Residue changes in a nanobody against a helix-turn-helix type 11 domain protein from Boseongicola aestuarii

The target is a helix-turn-helix type 11 domain-containing protein from Boseongicola aestuarii; the chain shown may be one domain of it.

Target sequence: MSNTKPQSKRAQLAKMIKRKSGATVETLQDHLGWQPHTIRAEISRLRRTGLVVTCTAAARGSVYKAQVHAMAGVDA

Starting nanobody, 114 residues: DVQLQESGGGLVQAGGSLRLSCAASGSISDFFILGWWRQAPGKEREFVARIFDGDDTLLADSVKGRFTISIDSAENTLALQMNRLKPEDTAVYYCFAVDDDDYWGQGTQVTVSS

Computed backbone of the complex, before any changes:
């Protein structure tokens, strides 16, 4: 275990949207201090790294979720 | 400023193995995405493998079962173990790392002869 400085806002964004329910734009704004358009731009940049990110519109705003691929493939 | 340096490329006969390494100037654990892409002559750059958040791995279908991606914390390197190599695997292989920016290595040539 190392004491690195992995507190980049991009890393925080990626971890938040990795969660099973993803993250709402409001939650991302609160944690990152970014406007919605900045969140959207950074999501686009993450997609270019090979991360699959879905965006679902909901009553509380957009929900971003990254797909997890290292699961024991029940659904193959 | 982060620098990535690949090593381990070369000429190998079909069916053989190679292990690629990618060294970073900073701590490899600072990157939340680490991976490999490759580019064969006349083709677009192709995804090979990546690790997300240290333990979430994805490999391209064309290399599943033959390639393994891993982080070597003791050596501070990202590794790609390539087994059962085919001529179709011939390409320049690029190390790729992501934190606040996207970083690419210079590439290392892998040539698989039949």
């Amino acid at each position: 275990m190392s004491n690195t400085k992995p507190q980049s806002k991009r890393a925080q964004l990626a971890k938040m949207i990795k969660r099973k329910s993803g993250a709402t734009v409001e939650t991302l704004q609160d944690h990152l201090g970014w406007q919605p358009h900045t969140i959207r731009a950074e999501i686009s940049r993450l997609r270019r790294t090979g991360l699959v990110v879905t965006c679902t519109a909901a009553a509380r705003g957009s929900v971003y979720k990254a797909q997890v691929h290292a699961m024991a493939g029940v659904d193959a | 400023d982060v620098q990535l340096q690949e090593s381990g490329g070369g000429l190998v006969q079909a069916g053989g193995s190679l292990r690629l390494s990618c060294a970073a100037s900073g701590s490899i654990s600072d990157f939340f995405i680490l991976g490999w892409w490759r580019q064969a002559p006349g083709k677009e750059r192709e995804f090979v493998a990546r690790i997300f958040d240290g333990d979430d791995t994805l490999l391209a279908d064309s290399v599943k079962g033959r390639f393994t991606i891993s982080i070597d914390s003791a050596e501070n390197t990202l590794a790609l173990q390539m087994n059962r190599l085919k001529p179709e695997d011939t390409a320049v292989y690029y190390c790729f790392a992501v934190d606040d920016d996207d970083y690419w290595g210079q590439g290392t040539q892998v040539t698989v002869s039949s």

Both chains are numbered sequentially from the first residue shown, so nanobody positions do not follow an antibody numbering scheme. Structures and outcomes alike are computed, not measured: each ranking rests on how the interface looks in a predicted structure.

The site on the target combines three kinds of surface. Its helices contribute the basic residues Lys9, Arg10, Lys15, Lys18 and Arg45, with Ala11, Ala14, Leu46 and Thr49 among them. A strand supplies Ala66. Loops add Ser8, Gly50, Leu51 and the stretch from Val68 to Val74. A binder therefore meets positive charge beside small and greasy patches. The starting nanobody has no reliably placed complex, so its contacts cannot be read. Each variant below is compared with the parent, the best-ranked design at that point.

1. The first variant carries Phe96Tyr, in CDR3. What Phe96 touches in the parent is unknown, because the predicted placement is too uncertain. The variant ranks lower, and the parent stays unchanged. Tyr96 has no readable contacts either. The change adds a polar hydroxyl to an otherwise similar ring, which may suit this position less well.

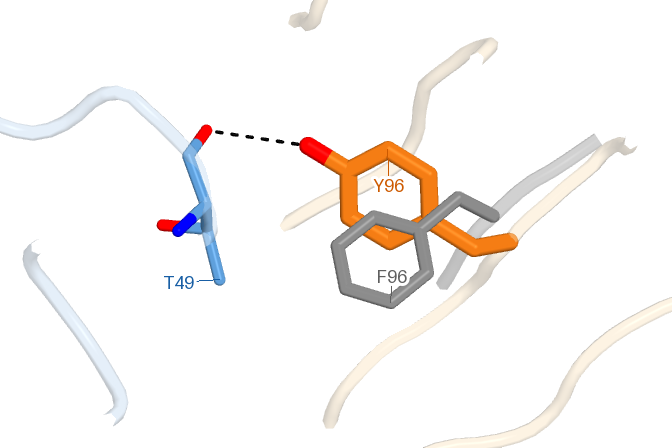
Close-up of Phe96Tyr near target Thr49, with the old side chain in gray, the new one in orange and the target in blue. Here and below, any dashes link polar atoms that lie close in one sampled model; the text counts only contacts that most of the models share.

2. Ile33Thr alters CDR1, again from a residue whose contacts in the parent are unresolved. The modelled interaction gets weaker, and Ile33 is kept. The placement remains too uncertain to show what Thr33 meets. Threonine is smaller and more polar than isoleucine, so a loss of nonpolar surface is a plausible cause.

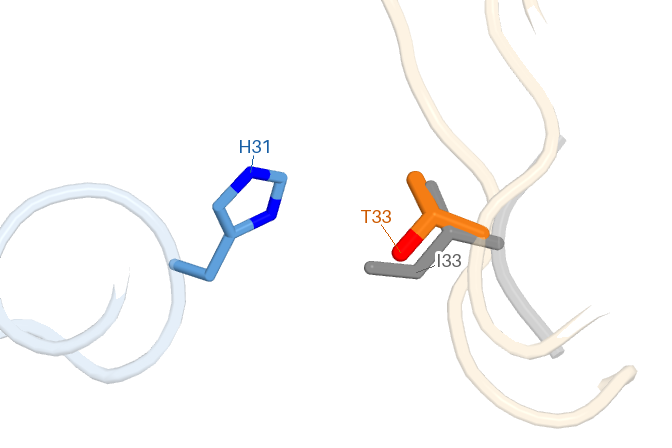
Close-up of Ile33Thr, with the old binder laid onto the new pose and target His31 drawn.

3. Phe96Ala returns to the CDR3 position of the first variant, this time removing the ring altogether. The parent's contacts there are still unknown. This variant also ranks lower than the parent, which keeps Phe96. No contacts can be assigned to Ala96. The likely cost is nonpolar bulk, since alanine keeps very little of it.

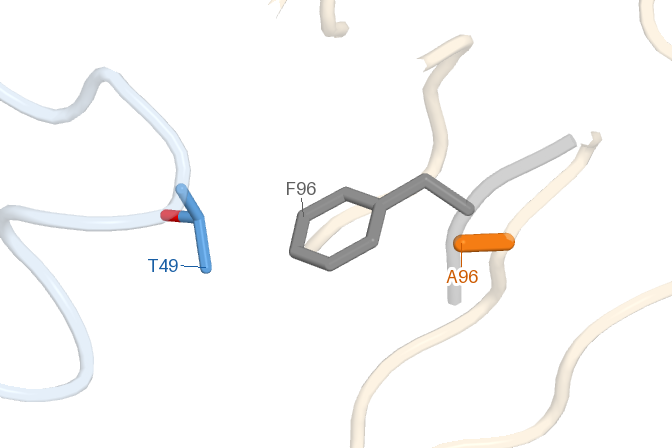
Close-up of Phe96Ala, with target Thr49 drawn.

4. Three changes arrive together: Phe52Tyr and Asp56Thr in CDR2, and Asp102Glu in CDR3. None of the original residues has a readable contact in the parent. The combination is predicted to bind more weakly, and none of it is carried forward. The new side chains cannot be placed with confidence, and nothing here separates the effect of one change from the others.

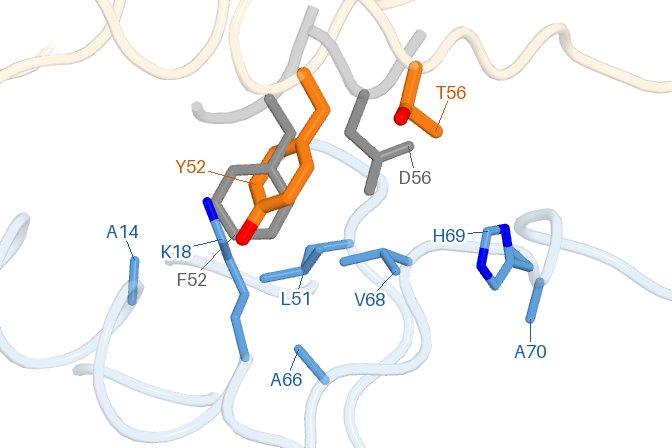
Close-up of Phe52Tyr and Asp56Thr, with target Ala14, Lys18, Leu51, Ala66, Val68, His69 and Ala70 drawn.

5. Phe32His replaces one aromatic ring in CDR1 with a smaller, more polar one. The surroundings of Phe32 in the parent are not resolved. The variant ranks below the parent, so Phe32 remains. His32 has no dependable contacts to report. Its greater polarity may be a poor match for a place that holds phenylalanine.

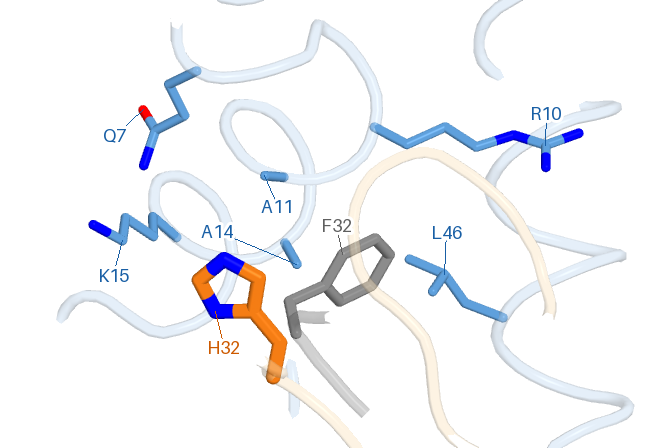
Close-up of Phe32His, with target Gln7, Arg10, Ala11, Ala14, Lys15 and Leu46 drawn.

6. Asp100Glu lengthens an acidic side chain in CDR3 while keeping its charge. Asp100 has no readable contact in the parent. The modelled interaction gets stronger, and Glu100 is carried into the new parent. The complex can now be read with confidence, and Glu100 lies against target Ser8. The extra length probably helps the side chain reach that residue.

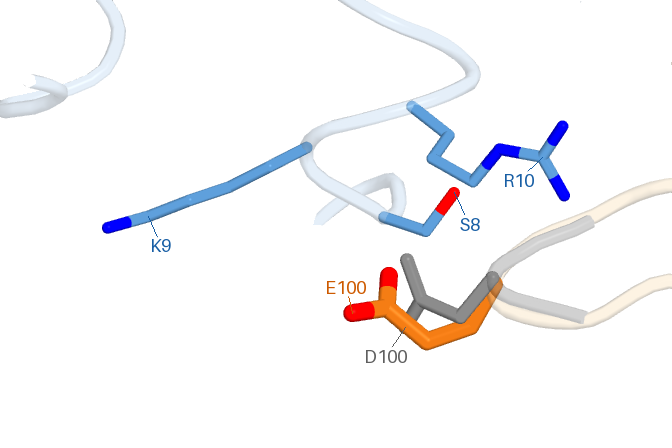
Close-up of Asp100Glu, with target Ser8, Lys9 and Arg10 drawn.

7. The next variant combines Phe52Gln and Thr57Tyr in CDR2 with Glu100Tyr in CDR3. In the parent, Phe52 rests against target Ala14, Lys18, Leu51 and Ala66; Thr57 only grazes His69, Ala70 and Met71; and Glu100 contacts Ser8. The variant ranks far lower, and all three original residues stay. Its placement is no longer reliable, so the new contacts are unknown. The set removes a large nonpolar side chain and an acidic one at once, but the loss cannot be divided between them.

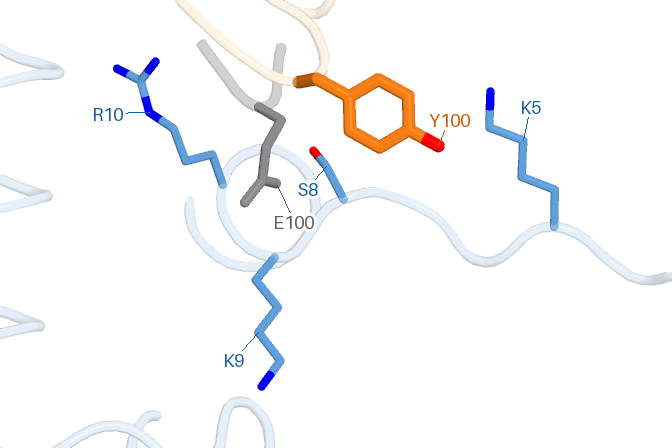
Close-up of Glu100Tyr, with the variant laid onto the earlier design's pose and target Lys5, Ser8, Lys9 and Arg10 drawn.

8. Asp99Gly strips a side chain from CDR3. Asp99 hydrogen-bonds to target Ser8 through that side chain, and to Arg10 through its own backbone. Without it the variant ranks lower, and the parent retains Asp99. No contacts can be read for Gly99. Glycine cannot make the side-chain hydrogen bond to Ser8, which may explain the weaker prediction in this parent.

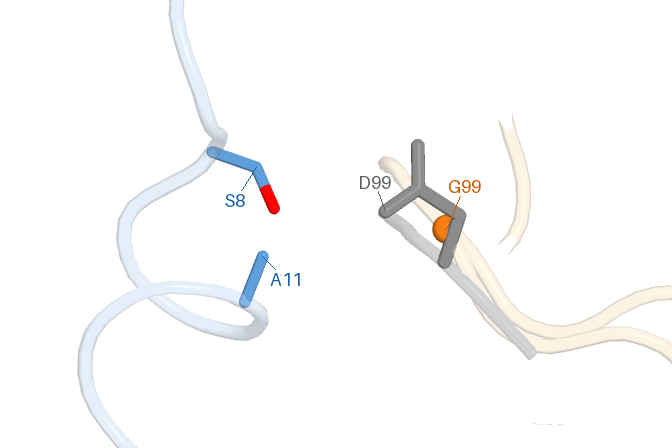
Close-up of Asp99Gly, with target Ser8 and Ala11 drawn.

9. Phe32Tyr, Asp53Asn and Glu100Asp are tried together. Phe32 sits against target Arg10, Ala11, Ala14 and Leu46. Asp53, in CDR2, forms salt bridges with Lys15 and Lys18 and also lies against Lys18, while Glu100 contacts Ser8. The predicted interaction becomes much weaker, and the parent is unchanged. None of the replacements has a dependable contact. The set adds a hydroxyl, removes a charge and shortens an acid, and it does not show which matters most.

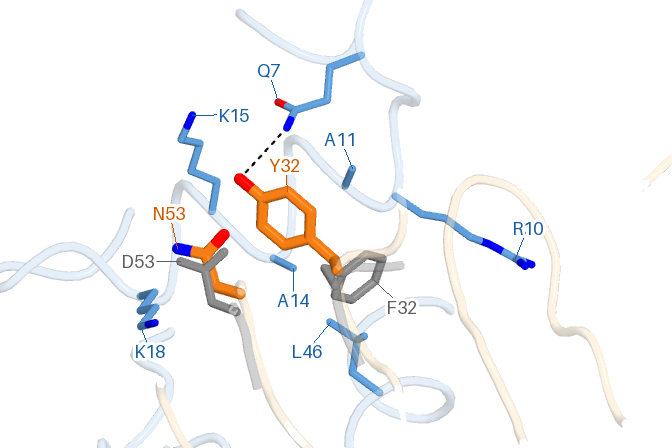
Close-up of Phe32Tyr and Asp53Asn, with target Gln7, Arg10, Ala11, Ala14, Lys15, Lys18 and Leu46 drawn.

10. Asp53Val tests the CDR2 acid alone. In the parent, Asp53 pairs with target Lys15 and Lys18 through salt bridges and lies against Lys18. The variant falls far below the parent, so Asp53 is kept. Val53 has no readable contacts. Valine carries no charge to pair with the two lysines, and this is the likely reason for the large drop.

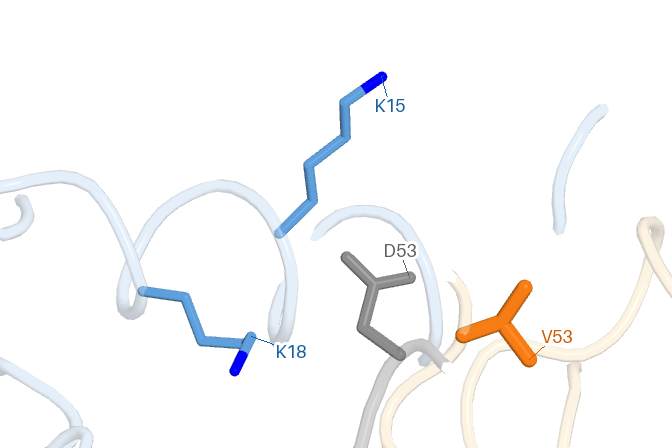
Close-up of Asp53Val, with target Lys15 and Lys18 drawn.

11. Asp101Leu exchanges an acid for a nonpolar side chain in CDR3. Asp101 has only a slight contact with target Arg10. The ranking is about level with the parent, which is retained with Asp101. Leu101 makes the same slight contact with Arg10. With so little touching the target before or after, the position probably has little influence in this pose.

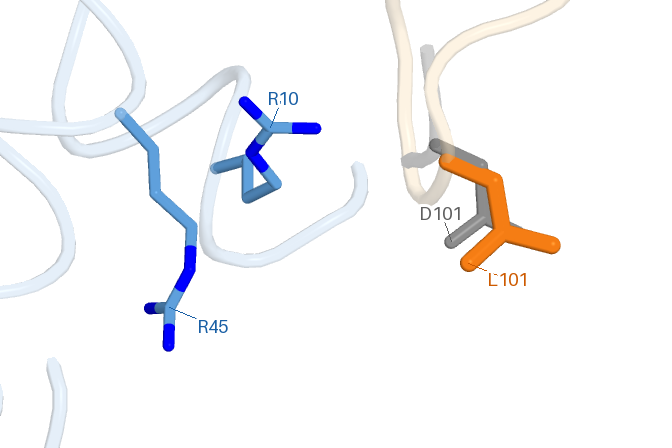
Close-up of Asp101Leu, with target Arg10 and Arg45 drawn.

12. Phe52Glu, Asp56Tyr and Asp101Asn form the next set. Phe52 covers target Ala14, Lys18, Leu51 and Ala66. Asp56 lies against Val68 and His69, and its side chain hydrogen-bonds to the backbone of His69; Asp101 only touches Arg10 lightly. The variant ranks lower, and none of the set is adopted. The new contacts are unresolved, so the weaker prediction belongs to the combination and not to any one change.

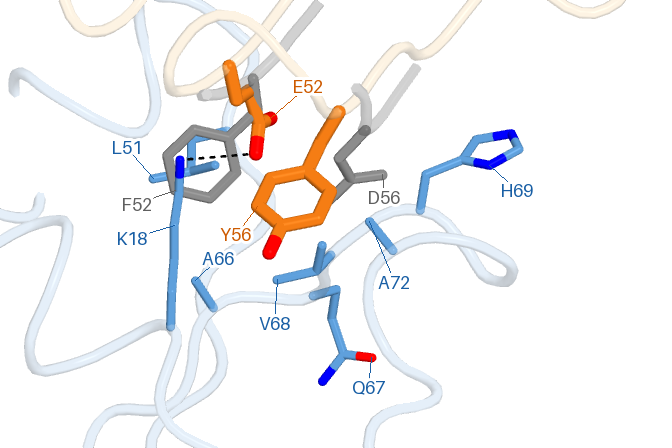
Close-up of Asp56Tyr and Phe52Glu, with target Lys18, Leu51, Ala66, Gln67, Val68, His69 and Ala72 drawn.

13. Asp56Gly removes the side chain that contacts target Val68 and His69 and hydrogen-bonds to the His69 backbone. Even so, the variant ranks higher, and Gly56 enters the parent. Gly56 itself only skims Val68 and His69, but the whole pose shifts. Binder Phe47 now meets Met71, Phe52 adds Val68, and the Arg50 side chain hydrogen-bonds to the Val68 backbone; Ile33 gives up Leu51. These gains at neighboring residues may outweigh the contacts lost at position 56.

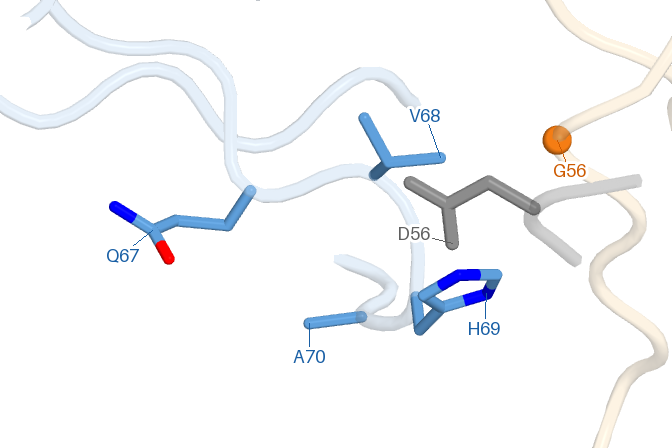
Close-up of Asp56Gly, with target Gln67, Val68, His69 and Ala70 drawn.

14. Arg50Leu replaces a charged CDR2 residue whose side chain hydrogen-bonds to the backbone of target Val68. The variant and the parent rank about equally, and Arg50 stays. Leu50 lies against target Gly50 and Leu51 instead, in a shifted pose. Binder Trp37 gains a hydrogen bond to the Thr49 backbone, Phe47 trades Met71 for Gly50, Asp53 adds packing on Lys15, and Leu58 loses His69 and Ala70. Nonpolar contact probably offsets the lost polar one.

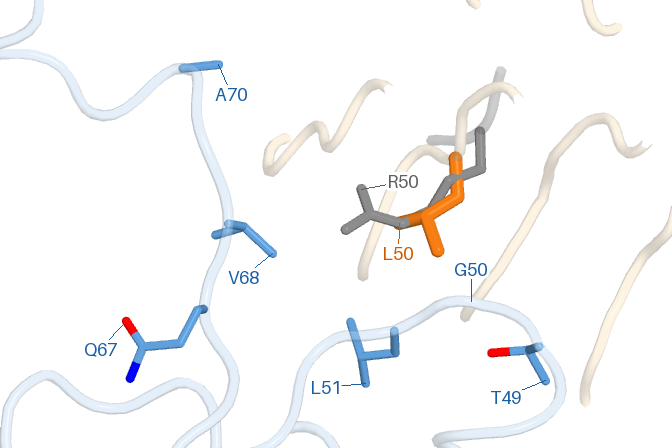
Close-up of Arg50Leu, with target Thr49, Gly50, Leu51, Gln67, Val68 and Ala70 drawn.

15. Phe32Leu keeps CDR1 position 32 nonpolar but removes its ring. Phe32 fits against target Arg10, Ala11, Ala14 and Leu46. The modelled interaction gets much weaker, and Phe32 is retained. No reliable contacts remain to be read for Leu32. Greasiness alone seems insufficient here; the larger aromatic surface is probably part of what the site needs.

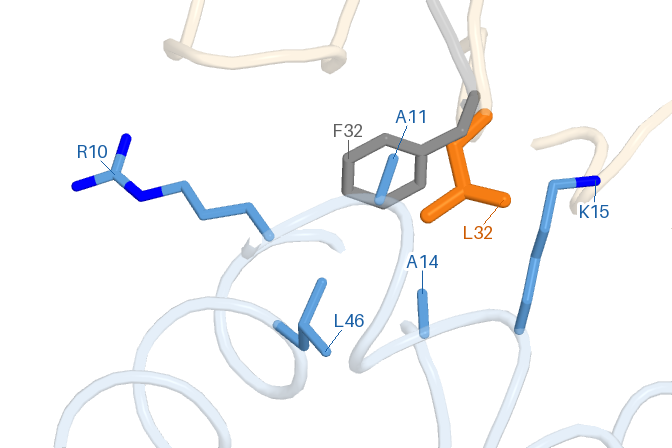
Close-up of Phe32Leu, with target Arg10, Ala11, Ala14, Lys15 and Leu46 drawn.

16. Phe52Trp, Gly56Asp and Asp99Gly are combined. Phe52 covers target Ala14, Lys18, Leu51, Ala66 and Val68; Gly56 merely grazes Val68 and His69; Asp99 hydrogen-bonds to Ser8 with its side chain and to Arg10 with its backbone. The variant ranks higher, and all three changes join the parent. Trp52 covers the same five residues. Asp56 lies against Lys18 and forms a salt bridge with it, while Asp55 loses its own. Gly99 keeps only the backbone bond to Arg10. Elsewhere, Ile33 regains Leu51 and Trp37 reaches Gly73 and Val74. The new acid suits a lysine, but its share of the gain is not isolated.

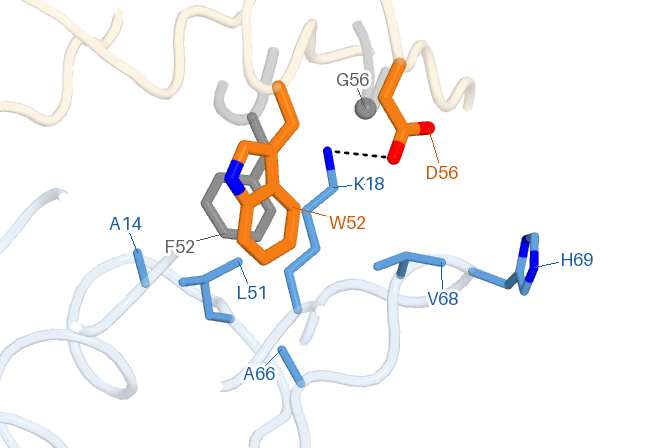
Close-up of Phe52Trp and Gly56Asp, with target Ala14, Lys18, Leu51, Ala66, Val68 and His69 drawn.

17. Asp30Val and Ile33Val in CDR1 are joined by Phe96Leu in CDR3. Asp30 has no steady contact with the target, Ile33 rests on Leu51, and Phe96 rests on Thr49. The combination ranks higher, and all three changes are adopted. Val30 still has no steady contact, while Val33 and Leu96 meet the same residues as their predecessors. Binder Asp102 additionally settles against Thr49. These contacts barely change, so they do not explain the gain or show which change brings it.

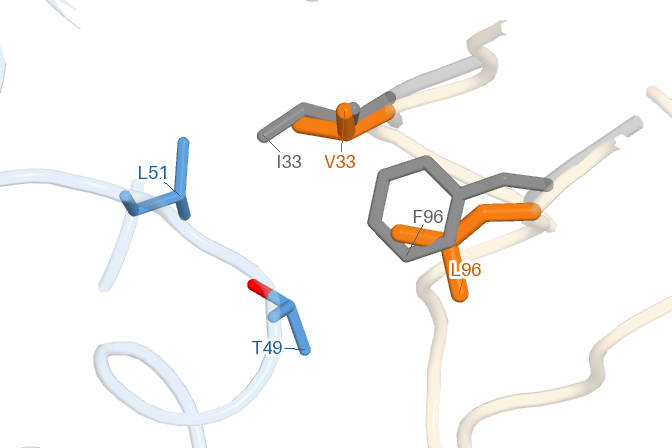
Close-up of Ile33Val and Phe96Leu, with target Thr49 and Leu51 drawn.

This last variant is the best overall and ranks far above the starting nanobody. It differs from the start by Asp30Val, Ile33Val, Phe52Trp, Phe96Leu, Asp99Gly and Asp100Glu; position 56 is aspartate again.

Final nanobody: DVQLQESGGGLVQAGGSLRLSCAASGSISVFFVLGWWRQAPGKEREFVARIWDGDDTLLADSVKGRFTISIDSAENTLALQMNRLKPEDTAVYYCLAVGEDDYWGQGTQVTVSS

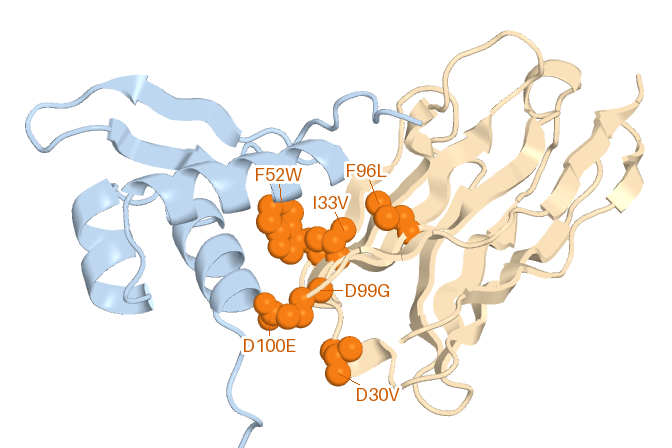
The whole final complex, with the target in pale blue, the binder in pale orange and the side chains that differ from the start as orange spheres.

What this target wants from a binder, as far as the predictions show, is nonpolar surface flanked by well-placed acids. Position 32 favors phenylalanine, set against Arg10, Ala11, Ala14 and Leu46: histidine and leucine each rank lower alone, and tyrosine does so within a set. Position 52 favors a large aromatic residue over Lys18, Leu51, Ala66 and Val68. Phenylalanine and tryptophan both appear in leading designs, whereas sets containing tyrosine, glutamine or glutamate there fall behind.

Acid matters most clearly at position 53, where losing the charge that faces the lysines is costly. At position 100, glutamate is favored over aspartate and contacts Ser8. Position 56 depends on context: glycine helps in one parent, and aspartate returns in a later successful set, paired with Lys18. Position 99 is similar, since glycine ranks lower alone but belongs to that same set.

Smaller nonpolar residues suit the middle of the interface. Isoleucine or valine at 33 meets Leu51, and phenylalanine or leucine at 96 meets Thr49; threonine at 33, and tyrosine or alanine at 96, are disfavored. Positions 50 and 101 tolerate leucine in the parents tested, although in the final model Arg50 bonds to the Val68 backbone and Asp101 forms a salt bridge with target Arg45.

The predictions therefore favor keeping Phe32 and Asp53, a broad aromatic at 52 and Glu100, and avoiding added polarity at 33 and 96.